User: The target is 4-oxalocrotonate tautomerase from the Telluria group: MPILNVTLSSALDVAQSTRIAATLTRLTKQLLLKDETLTSVAISHVAPAHWFIGATALAQLEKTTFLLNILVTDETNTASQKAAYIAAVFAAMAEELGDLHEVSYIHIHDARAAAWGYGGLTQQYRAVRKTLG

The starting antibody Fv, with heavy (HC) and light (LC) chains each numbered sequentially: VH: EVQLVESGAEVKKPGSSVKVSCKASGGFSRFSAISWVRQAPGQGLEWMGGIFLIAGIPNYAQKFQGRVTITADRSTSTVYMELSGLRSEDTAVYYCARRNLISSKRYGDLWGRGTLVTVSS VL: QSVLTQPPSASGTPGQRVTISCSGSSSNMEYNFVYWYQQLPGTAPKLLIYRNDKRPSGVPDRFSGSKSGTSASLAISGLRSEDEADYYCATLDFANMEWVFGGGTKLTVL

Modelled complex:
């Protein structure tokens, strides 16, 4: 169910993308308790010359960075689960990317159940359907 | 100037447990990743497990799942490895190693001197 | 049994180039990074090569790593007597954060 949009400072590589997708899917299941078969990971690239931290181009910093935007249904995860997820994803991405800049963001967006869905149905509809049997 | 200090050598009986400590003299950064690696006499290196201090979540090698427990005490900058159900084949030198997750250059891992654990009846 | 296969020994003379191989499978090596460690007699291991072919600060450029498919190599050029040590390859399974070491290669400098 969660949507994961990952932006990397490294040029895209299929082997790396495969490892990142597998790692993020497993952590999302283990720490946020989400169904791995419904976890969607899309990976994109922004060149280091066009990515800035503290107004300095990443190309000049000799660091890697990433941005994770993950969308989950509101009220389905606790603050404690989110904190553990952010820490674990940061550690895993540090190992994958190497020379990781500390200013690498993970944003967990709590979405209203009526405002998103898959298969043409809202998450609100899916939640109500479960209670109706 | 960080040094990893491991606890002293131990002699244990089969069936017992051992708990080895690893302490950073200048403290561990929250970005530290700590690994435990053992080496039996005349044998190769064997990874047992590790912990990311920022997450506080240990990872264990499948071979040691259920026997090994890795914990951290941030107040004392100490990481522990406990191995239960000891057998003679667990006789080895036990190393702790630290790497920094956000280093600007990947410097070599910092390693303790190793702790000899001897399991004998 | 070790999942990564290394020759148990290698030898060379000072000034020569020696290579140490590390073989794995499609499941444990093809898409994972390879790391190399040096262990001098009586000491803890030291990282020589990370992420297939990169050297940590302080490691001389006469040490080099390479990887192709399920095979990796450590090359040592300009061999010196102080290079006599055990050498281990390792891989990291990022999904589980599990490390696997090869069986090790004892390098003798003649």
């Amino acid at each position: 169910m969660p949507i994961l949009n990952v932006t990397l400072s490294s040029a895209l590589d299929v082997a790396q993308s495969t490892r990142i997708a597998a790692t993020l899917t497993r952590l999302t299941k283990q720490l946020l308790l989400k169904d791995e078969t419904l976890t969607s990971v899309a990976i994109s690239h922004v060149a280091p010359a066009h990515w800035f931290i503290g107004a300095t181009a990443l190309a000049q910093l000799e660091k890697t960075t990433f941005l994770l935007n993950i969308l989950v249904t509101d009220e389905t995860n606790t603050a404690s689960q989110k904190a553990a997820y952010i820490a674990a994803v940061f550690a895993a991405m540090a190992e994958e990317l190497g020379d990781l800049h500390e200013v690498s963001y993970i944003h967990i967006h709590d979405a209203r159940a009526a405002a998103w869905g898959y298969g043409g149905l809202t998450q609100q509809y899916r939640a109500v359907r479960k209670t109706l049997g | 100037e960080v040094q990893l200090v491991e606890s002293g050598a131990e002699v244990k009986k089969p069936g017992s447990s051992v708990k080895v400590s690893c302490k950073a003299s200048g403290g561990f950064s929250r970005f530290s990743a700590i690994s435990w690696v053992r080496q039996a006499p005349g044998q190769g290196l064997e990874w047992m497990g590790g912990i990311f201090l920022i997450a506080g979540i240990p990872n264990y090698a499948q071979k040691f799942q259920g026997r090994v427990t890795i914990t951290a005490d941030r107040s004392t900058s100490t990481v522990y490895m406990e191995l239960s159900g000891l057998r003679s084949e667990d006789t080895a030198v036990y190393y702790c190693a630290r790497r920094n997750l956000i280093s600007s250059k990947r410097y070599g891992d910092l390693w303790g001197r190793g702790t000899l654990v001897t399991v004998s009846s | 049994q070790s999942v990564l296969t290394q020759p148990p020994s290698a030898s060379g003379t000072p000034g020569q180039r020696v290579t140490i191989s590390c073989s794995g499978s499609s499941s444990n090596m093809e898409y994972n990074f390879v790391y190399w460690y040096q262990q001098l007699p009586g000491t803890a291991p030291k990282l020589l090569i990370y992420r297939n072919d990169k050297r940590p600060s302080g490691v001389p450029d006469r040490f080099s790593g390479s990887k192709s498919g399920t095979s990796a190599s450590l090359a040592i050029s300009g061999l010196r007597s102080e290079d006599e040590a055990d050498y281990y390859c390792a891989t990291l399974d990022f999904a589980n954060m599990e490390w696997v070491f090869g069986g090790g290669t004892k390098l003798t400098v003649l």

Expert: All structures and outcomes here are predictions from a model, and none has been checked by experiment.

User: What does LC p.Asn32Lys do?

Expert: Predicted affinity falls sharply. LC Asn32, in CDR-L1, only grazes target Arg19, and with lysine the model finds no reliable binding arrangement. So faint a contact does not explain the drop. The starting design remains the current lead.

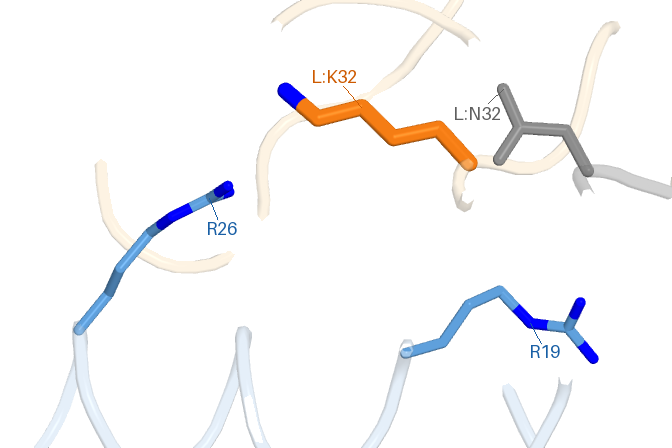
LC p.Asn32Lys with target Arg19 and Arg26, the old side chain gray, the new one orange and target residues blue. The close-ups each come from a single predicted structure, whose polar contacts are dashed; the discussion ignores those that don't recur across predictions.

User: And HC p.Arg30Val, in CDR-H1?

Expert: Predicted affinity holds about level. The arginine forms a salt bridge with target Glu102, while valine makes no lasting contact, suggesting that this charge pair is dispensable. The swap is not kept.

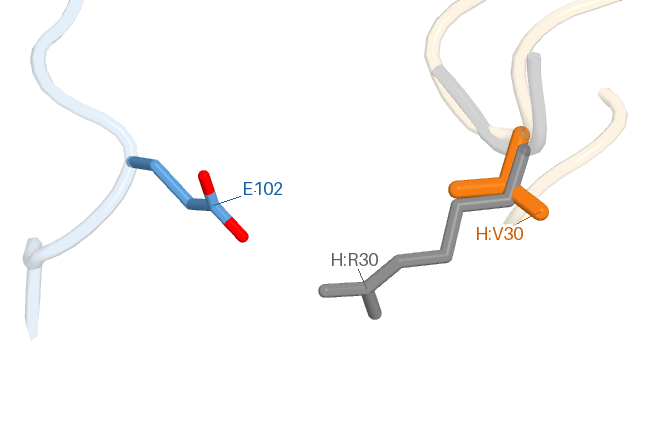
HC p.Arg30Val with target Glu102.

User: What about HC p.Ala33Ile?

Expert: Predicted affinity rises, making this variant the current lead. The alanine brushes target Glu95 and the isoleucine merely brushes target Ala91, but the antibody shifts. HC Phe52, HC Ile57 and LC Tyr31 gain packing against target Ala87, Ala84 and Thr18, respectively. The HC Arg30 salt bridge and two packing contacts are lost. The benefit probably comes from this reseating.

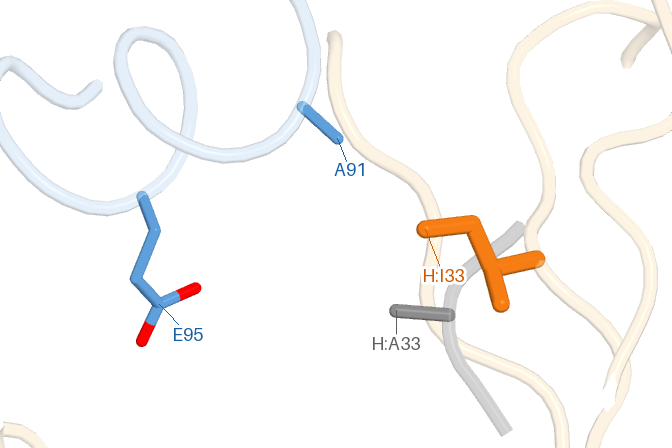
HC p.Ala33Ile with target Ala91 and Glu95.

User: How does HC p.Phe31Leu fare?

Expert: Predicted affinity falls steeply, so HC Phe31 stays. Both side chains lie against target Phe90 and Glu102, but a flat aromatic ring may fit that surface better than branched leucine. LC Tyr31 and LC Phe94 also lose contact with target Thr18 and Thr23, though LC Phe94 gains target Glu95.

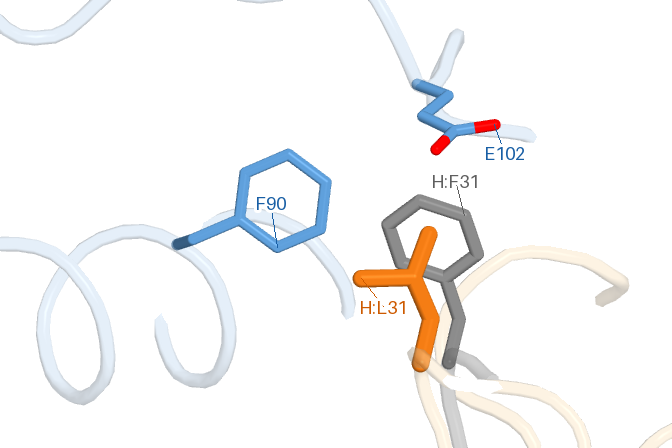
HC p.Phe31Leu with target Phe90 and Glu102.

User: What happens with LC p.Tyr35Ser?

Expert: There is little change in predicted affinity, and the current lead stands. The tyrosine rests against target Glu95 and hydrogen-bonds to it. Serine does neither, and HC Tyr107 loses the same interactions. Gains elsewhere may compensate, including the restored HC Arg30 salt bridge and LC Tyr31 meeting target Arg19.

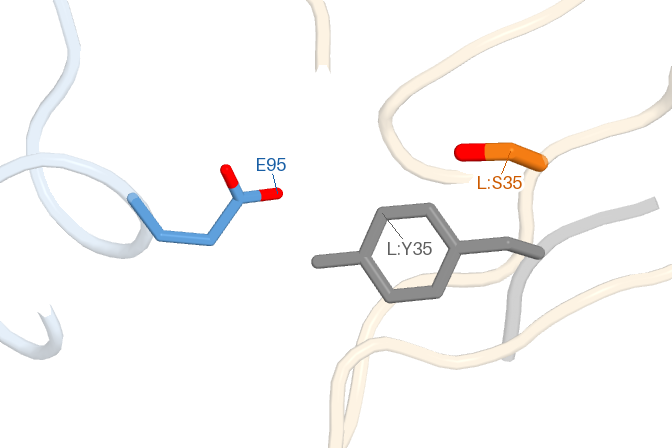
LC p.Tyr35Ser with target Glu95.

User: And HC p.Arg99Gly, in CDR-H3?

Expert: Predicted affinity falls a long way, and the swap is dropped. The arginine makes a salt bridge with target Glu95, while the glycine variant has no dependable modelled placement. Glycine removes both charge and bulk and may loosen the loop, so the bridge need not be the whole explanation.

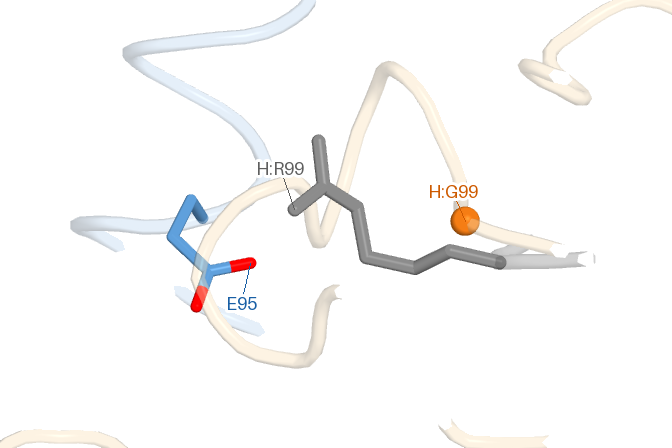
HC p.Arg99Gly, overlaid on the earlier design's pose, with target Glu95.

User: What does HC p.Phe52Val do in CDR-H2?

Expert: It brings a large fall in predicted affinity. The phenylalanine covers target Ala87 and Phe90, a nonpolar patch that valine seems too short to reach. Packing also weakens at target Glu95 and Ala22, although the HC Arg30 salt bridge returns. HC Phe52 stays.

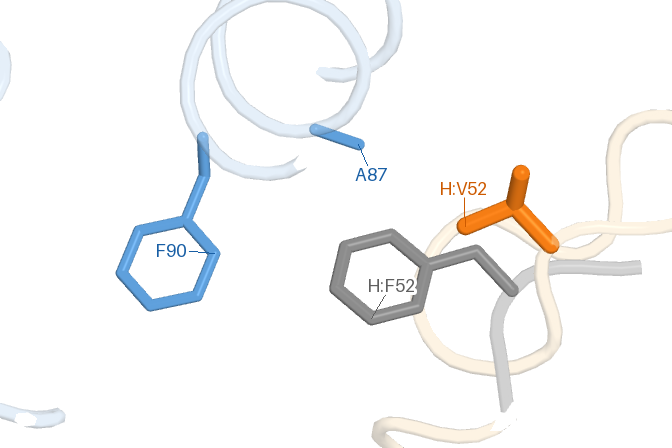
HC p.Phe52Val with target Ala87 and Phe90.

User: How about HC p.Leu101Asn?

Expert: Predicted affinity falls heavily, leaving the current lead in place. This CDR-H3 leucine nestles against target Ala91 and Ala94, whereas asparagine only skims them and Glu95. A polar amide is probably a poor partner for alanine methyl groups. New contacts elsewhere, including a backbone hydrogen bond from HC Ile102 to target Asp99, do not make up the loss.

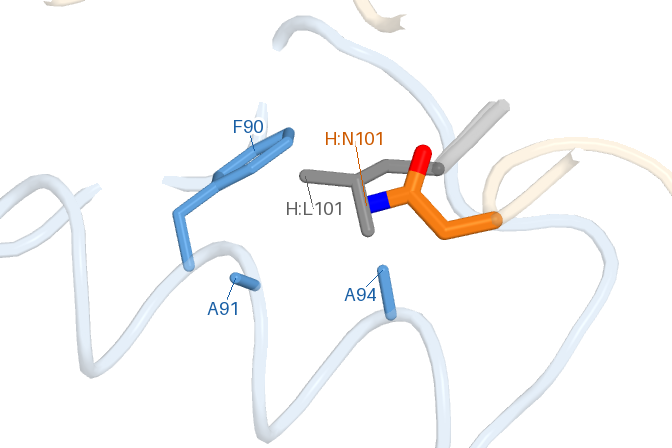
HC p.Leu101Asn with target Phe90, Ala91 and Ala94.

User: What comes of HC p.Ala55Tyr?

Expert: Predicted affinity rises, and this variant becomes the current lead. The CDR-H2 alanine hardly reaches target Ala87, but tyrosine spreads across Ala83, Ala84 and Ala87. Their small side chains likely leave room for a ring to lie along the helix. The HC Arg30 salt bridge returns and LC Phe94 moves from target Thr23 to Ala91 and Glu95, while HC Ile57 and HC Leu101 each lose a contact.

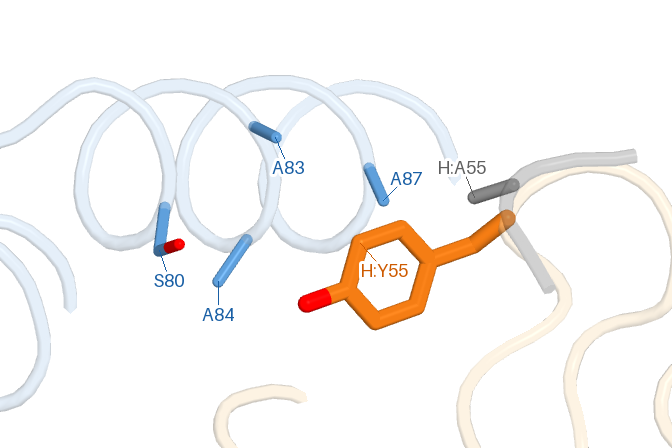
HC p.Ala55Tyr with target Ser80, Ala83, Ala84 and Ala87.

User: And HC p.Ile102Leu?

Expert: Predicted affinity falls, so the isoleucine stays. It sits against target Phe90, and leucine keeps that contact while adding target Leu100 and Glu102. The contacts do not explain the decline, though isoleucine's branching near the backbone may suit the shape of CDR-H3 better.

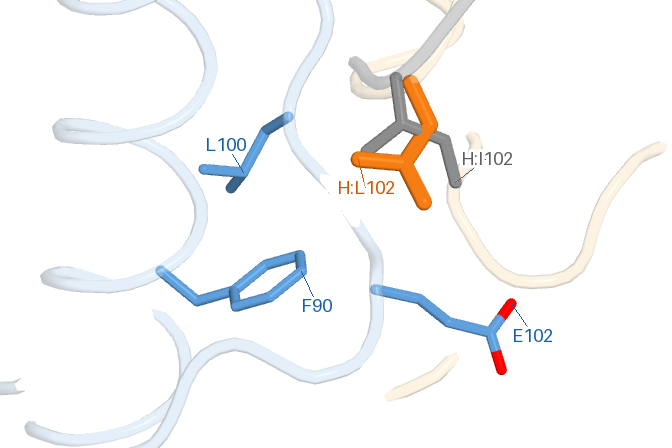
HC p.Ile102Leu with target Phe90, Leu100 and Glu102.

User: What if HC p.Leu101Ile and HC p.Tyr107Arg come together?

Expert: With this pair, predicted affinity falls, and neither is kept. HC Ile101 extends the leucine's contact with target Ala91 to Phe90 and Ala94. HC Arg107 loses the tyrosine's packing and hydrogen bond with target Glu95 and, despite its positive charge, finds no steady partner. That loss is a plausible cause, but the two effects cannot be separated.

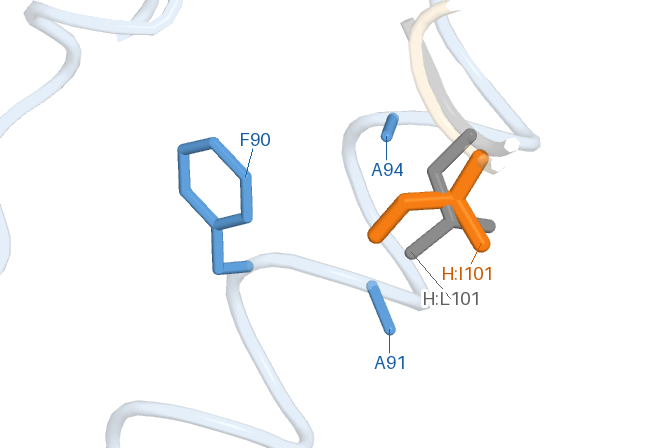
HC p.Leu101Ile with target Phe90, Ala91 and Ala94.

User: What does LC p.Ser27Asn do?

Expert: Predicted affinity is essentially unchanged, as is the current lead. The CDR-L1 serine grazes target Arg26, and asparagine forms a backbone hydrogen bond with it. The bond apparently adds little, perhaps because water satisfies these groups about as well.

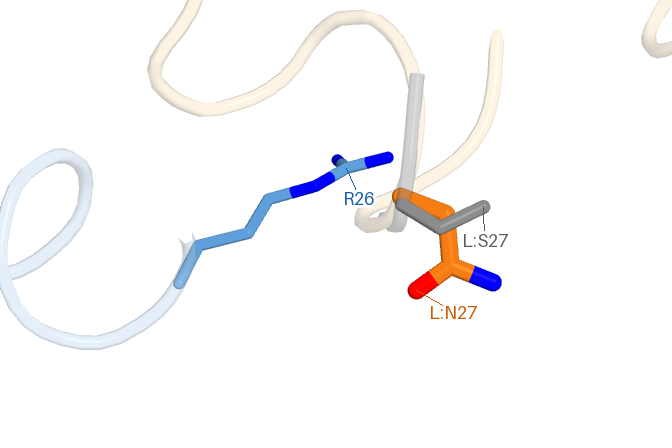
LC p.Ser27Asn with target Arg26.

User: How does HC p.Arg30His fare with HC p.Ser103His?

Expert: Predicted affinity falls sharply, and both are discarded. HC His30 loses the salt bridge to target Glu102. HC Ser103 brushes target Asp99, and the bulkier histidine lightly touches both Asp99 and Lys63. Losing the bridge cost little with valine, which casts suspicion on HC His103, but neither histidine is examined alone.

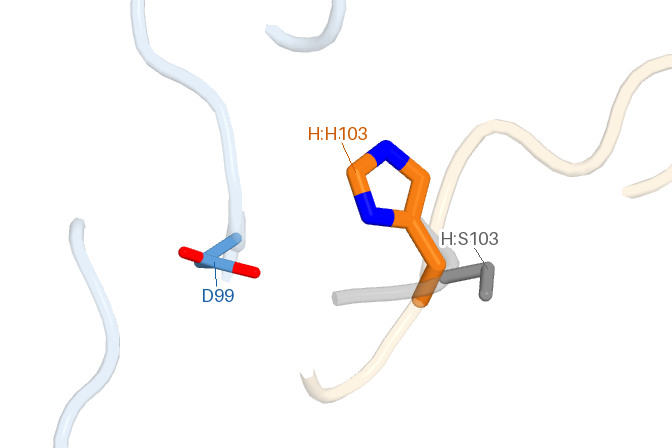
HC p.Ser103His with target Asp99.

User: And HC p.Phe31Tyr with LC p.Asn32Lys?

Expert: Predicted affinity rises, and the pair enters the current lead. HC Tyr31 keeps the ring against target Phe90 and Glu102 and adds a hydrogen bond to Glu102, presumably through its hydroxyl. LC Lys32 gives up the asparagine's hydrogen bond to target Arg26, while LC Ser27 gains a backbone bond there. The tyrosine is an appealing explanation, but neither swap can take the credit alone. The lysine's earlier poor result came in a different background.

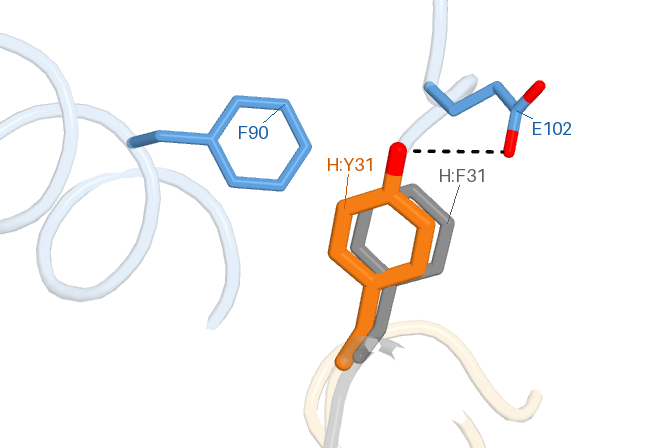
HC p.Phe31Tyr with target Phe90 and Glu102.

User: What about LC p.Phe94Trp, in CDR-L3?

Expert: Predicted affinity stays about the same, so the phenylalanine remains. Both rings lie against target Ala91, Ala92 and Glu95. Tryptophan adds a hydrogen bond to Glu95, and LC Arg51 gains one to the target Glu96 backbone. However, HC Arg99 loses its salt bridge and HC Phe52 loses target Ala91, so the changes may cancel.

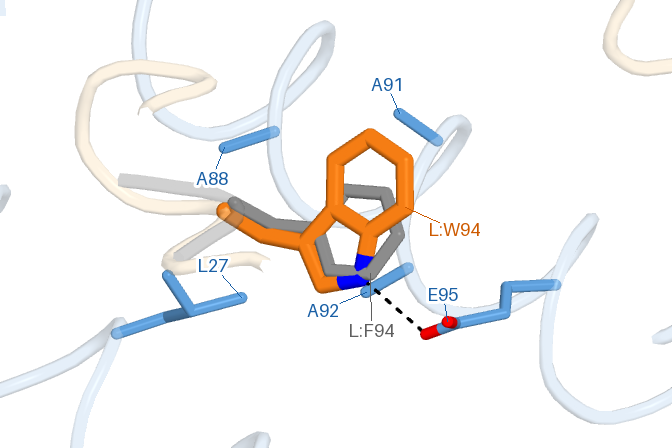
LC p.Phe94Trp with target Leu27, Ala88, Ala91, Ala92 and Glu95.

User: Which design is best overall, and what does this target want?

Expert: The best carries HC p.Phe31Tyr, HC p.Ala33Ile, HC p.Ala55Tyr and LC p.Asn32Lys. Its predicted affinity is far above the start's, and its interface is modelled with confidence.

Its sequences are: VH: EVQLVESGAEVKKPGSSVKVSCKASGGFSRYSIISWVRQAPGQGLEWMGGIFLIYGIPNYAQKFQGRVTITADRSTSTVYMELSGLRSEDTAVYYCARRNLISSKRYGDLWGRGTLVTVSS VL: QSVLTQPPSASGTPGQRVTISCSGSSSNMEYKFVYWYQQLPGTAPKLLIYRNDKRPSGVPDRFSGSKSGTSASLAISGLRSEDEADYYCATLDFANMEWVFGGGTKLTVL

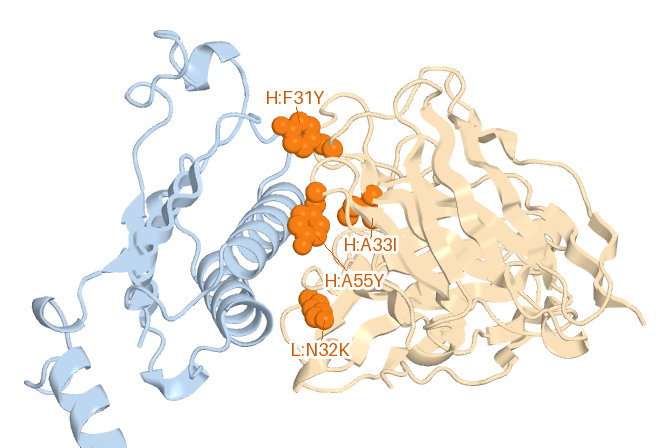
The whole final complex, with the target pale blue, the binder pale orange and side chains that differ from the start as orange spheres.

The predictions favor nonpolar cover along the target helix from Ala83 to Ala94: aromatic rings at HC 52 and HC 55, leucine at HC 101 and isoleucine at HC 102. HC 31 favors an aromatic ring beside target Phe90 and Glu102, and isoleucine at HC 33 seems to help seat the antibody.

Target Glu95 is the polar hub, met by HC Arg99, HC Tyr107, LC Tyr35 and LC Arg51. HC Arg99 looks worth preserving, while LC Tyr35 and the outlying HC Arg30 are more forgiving.

The predictions argue against shrinking HC 31, HC 52 or HC 99, or placing a polar amide at HC 101. Extra contacts or hydrogen bonds alone do not reliably raise predicted affinity, and a swap's effect may depend on the changes around it.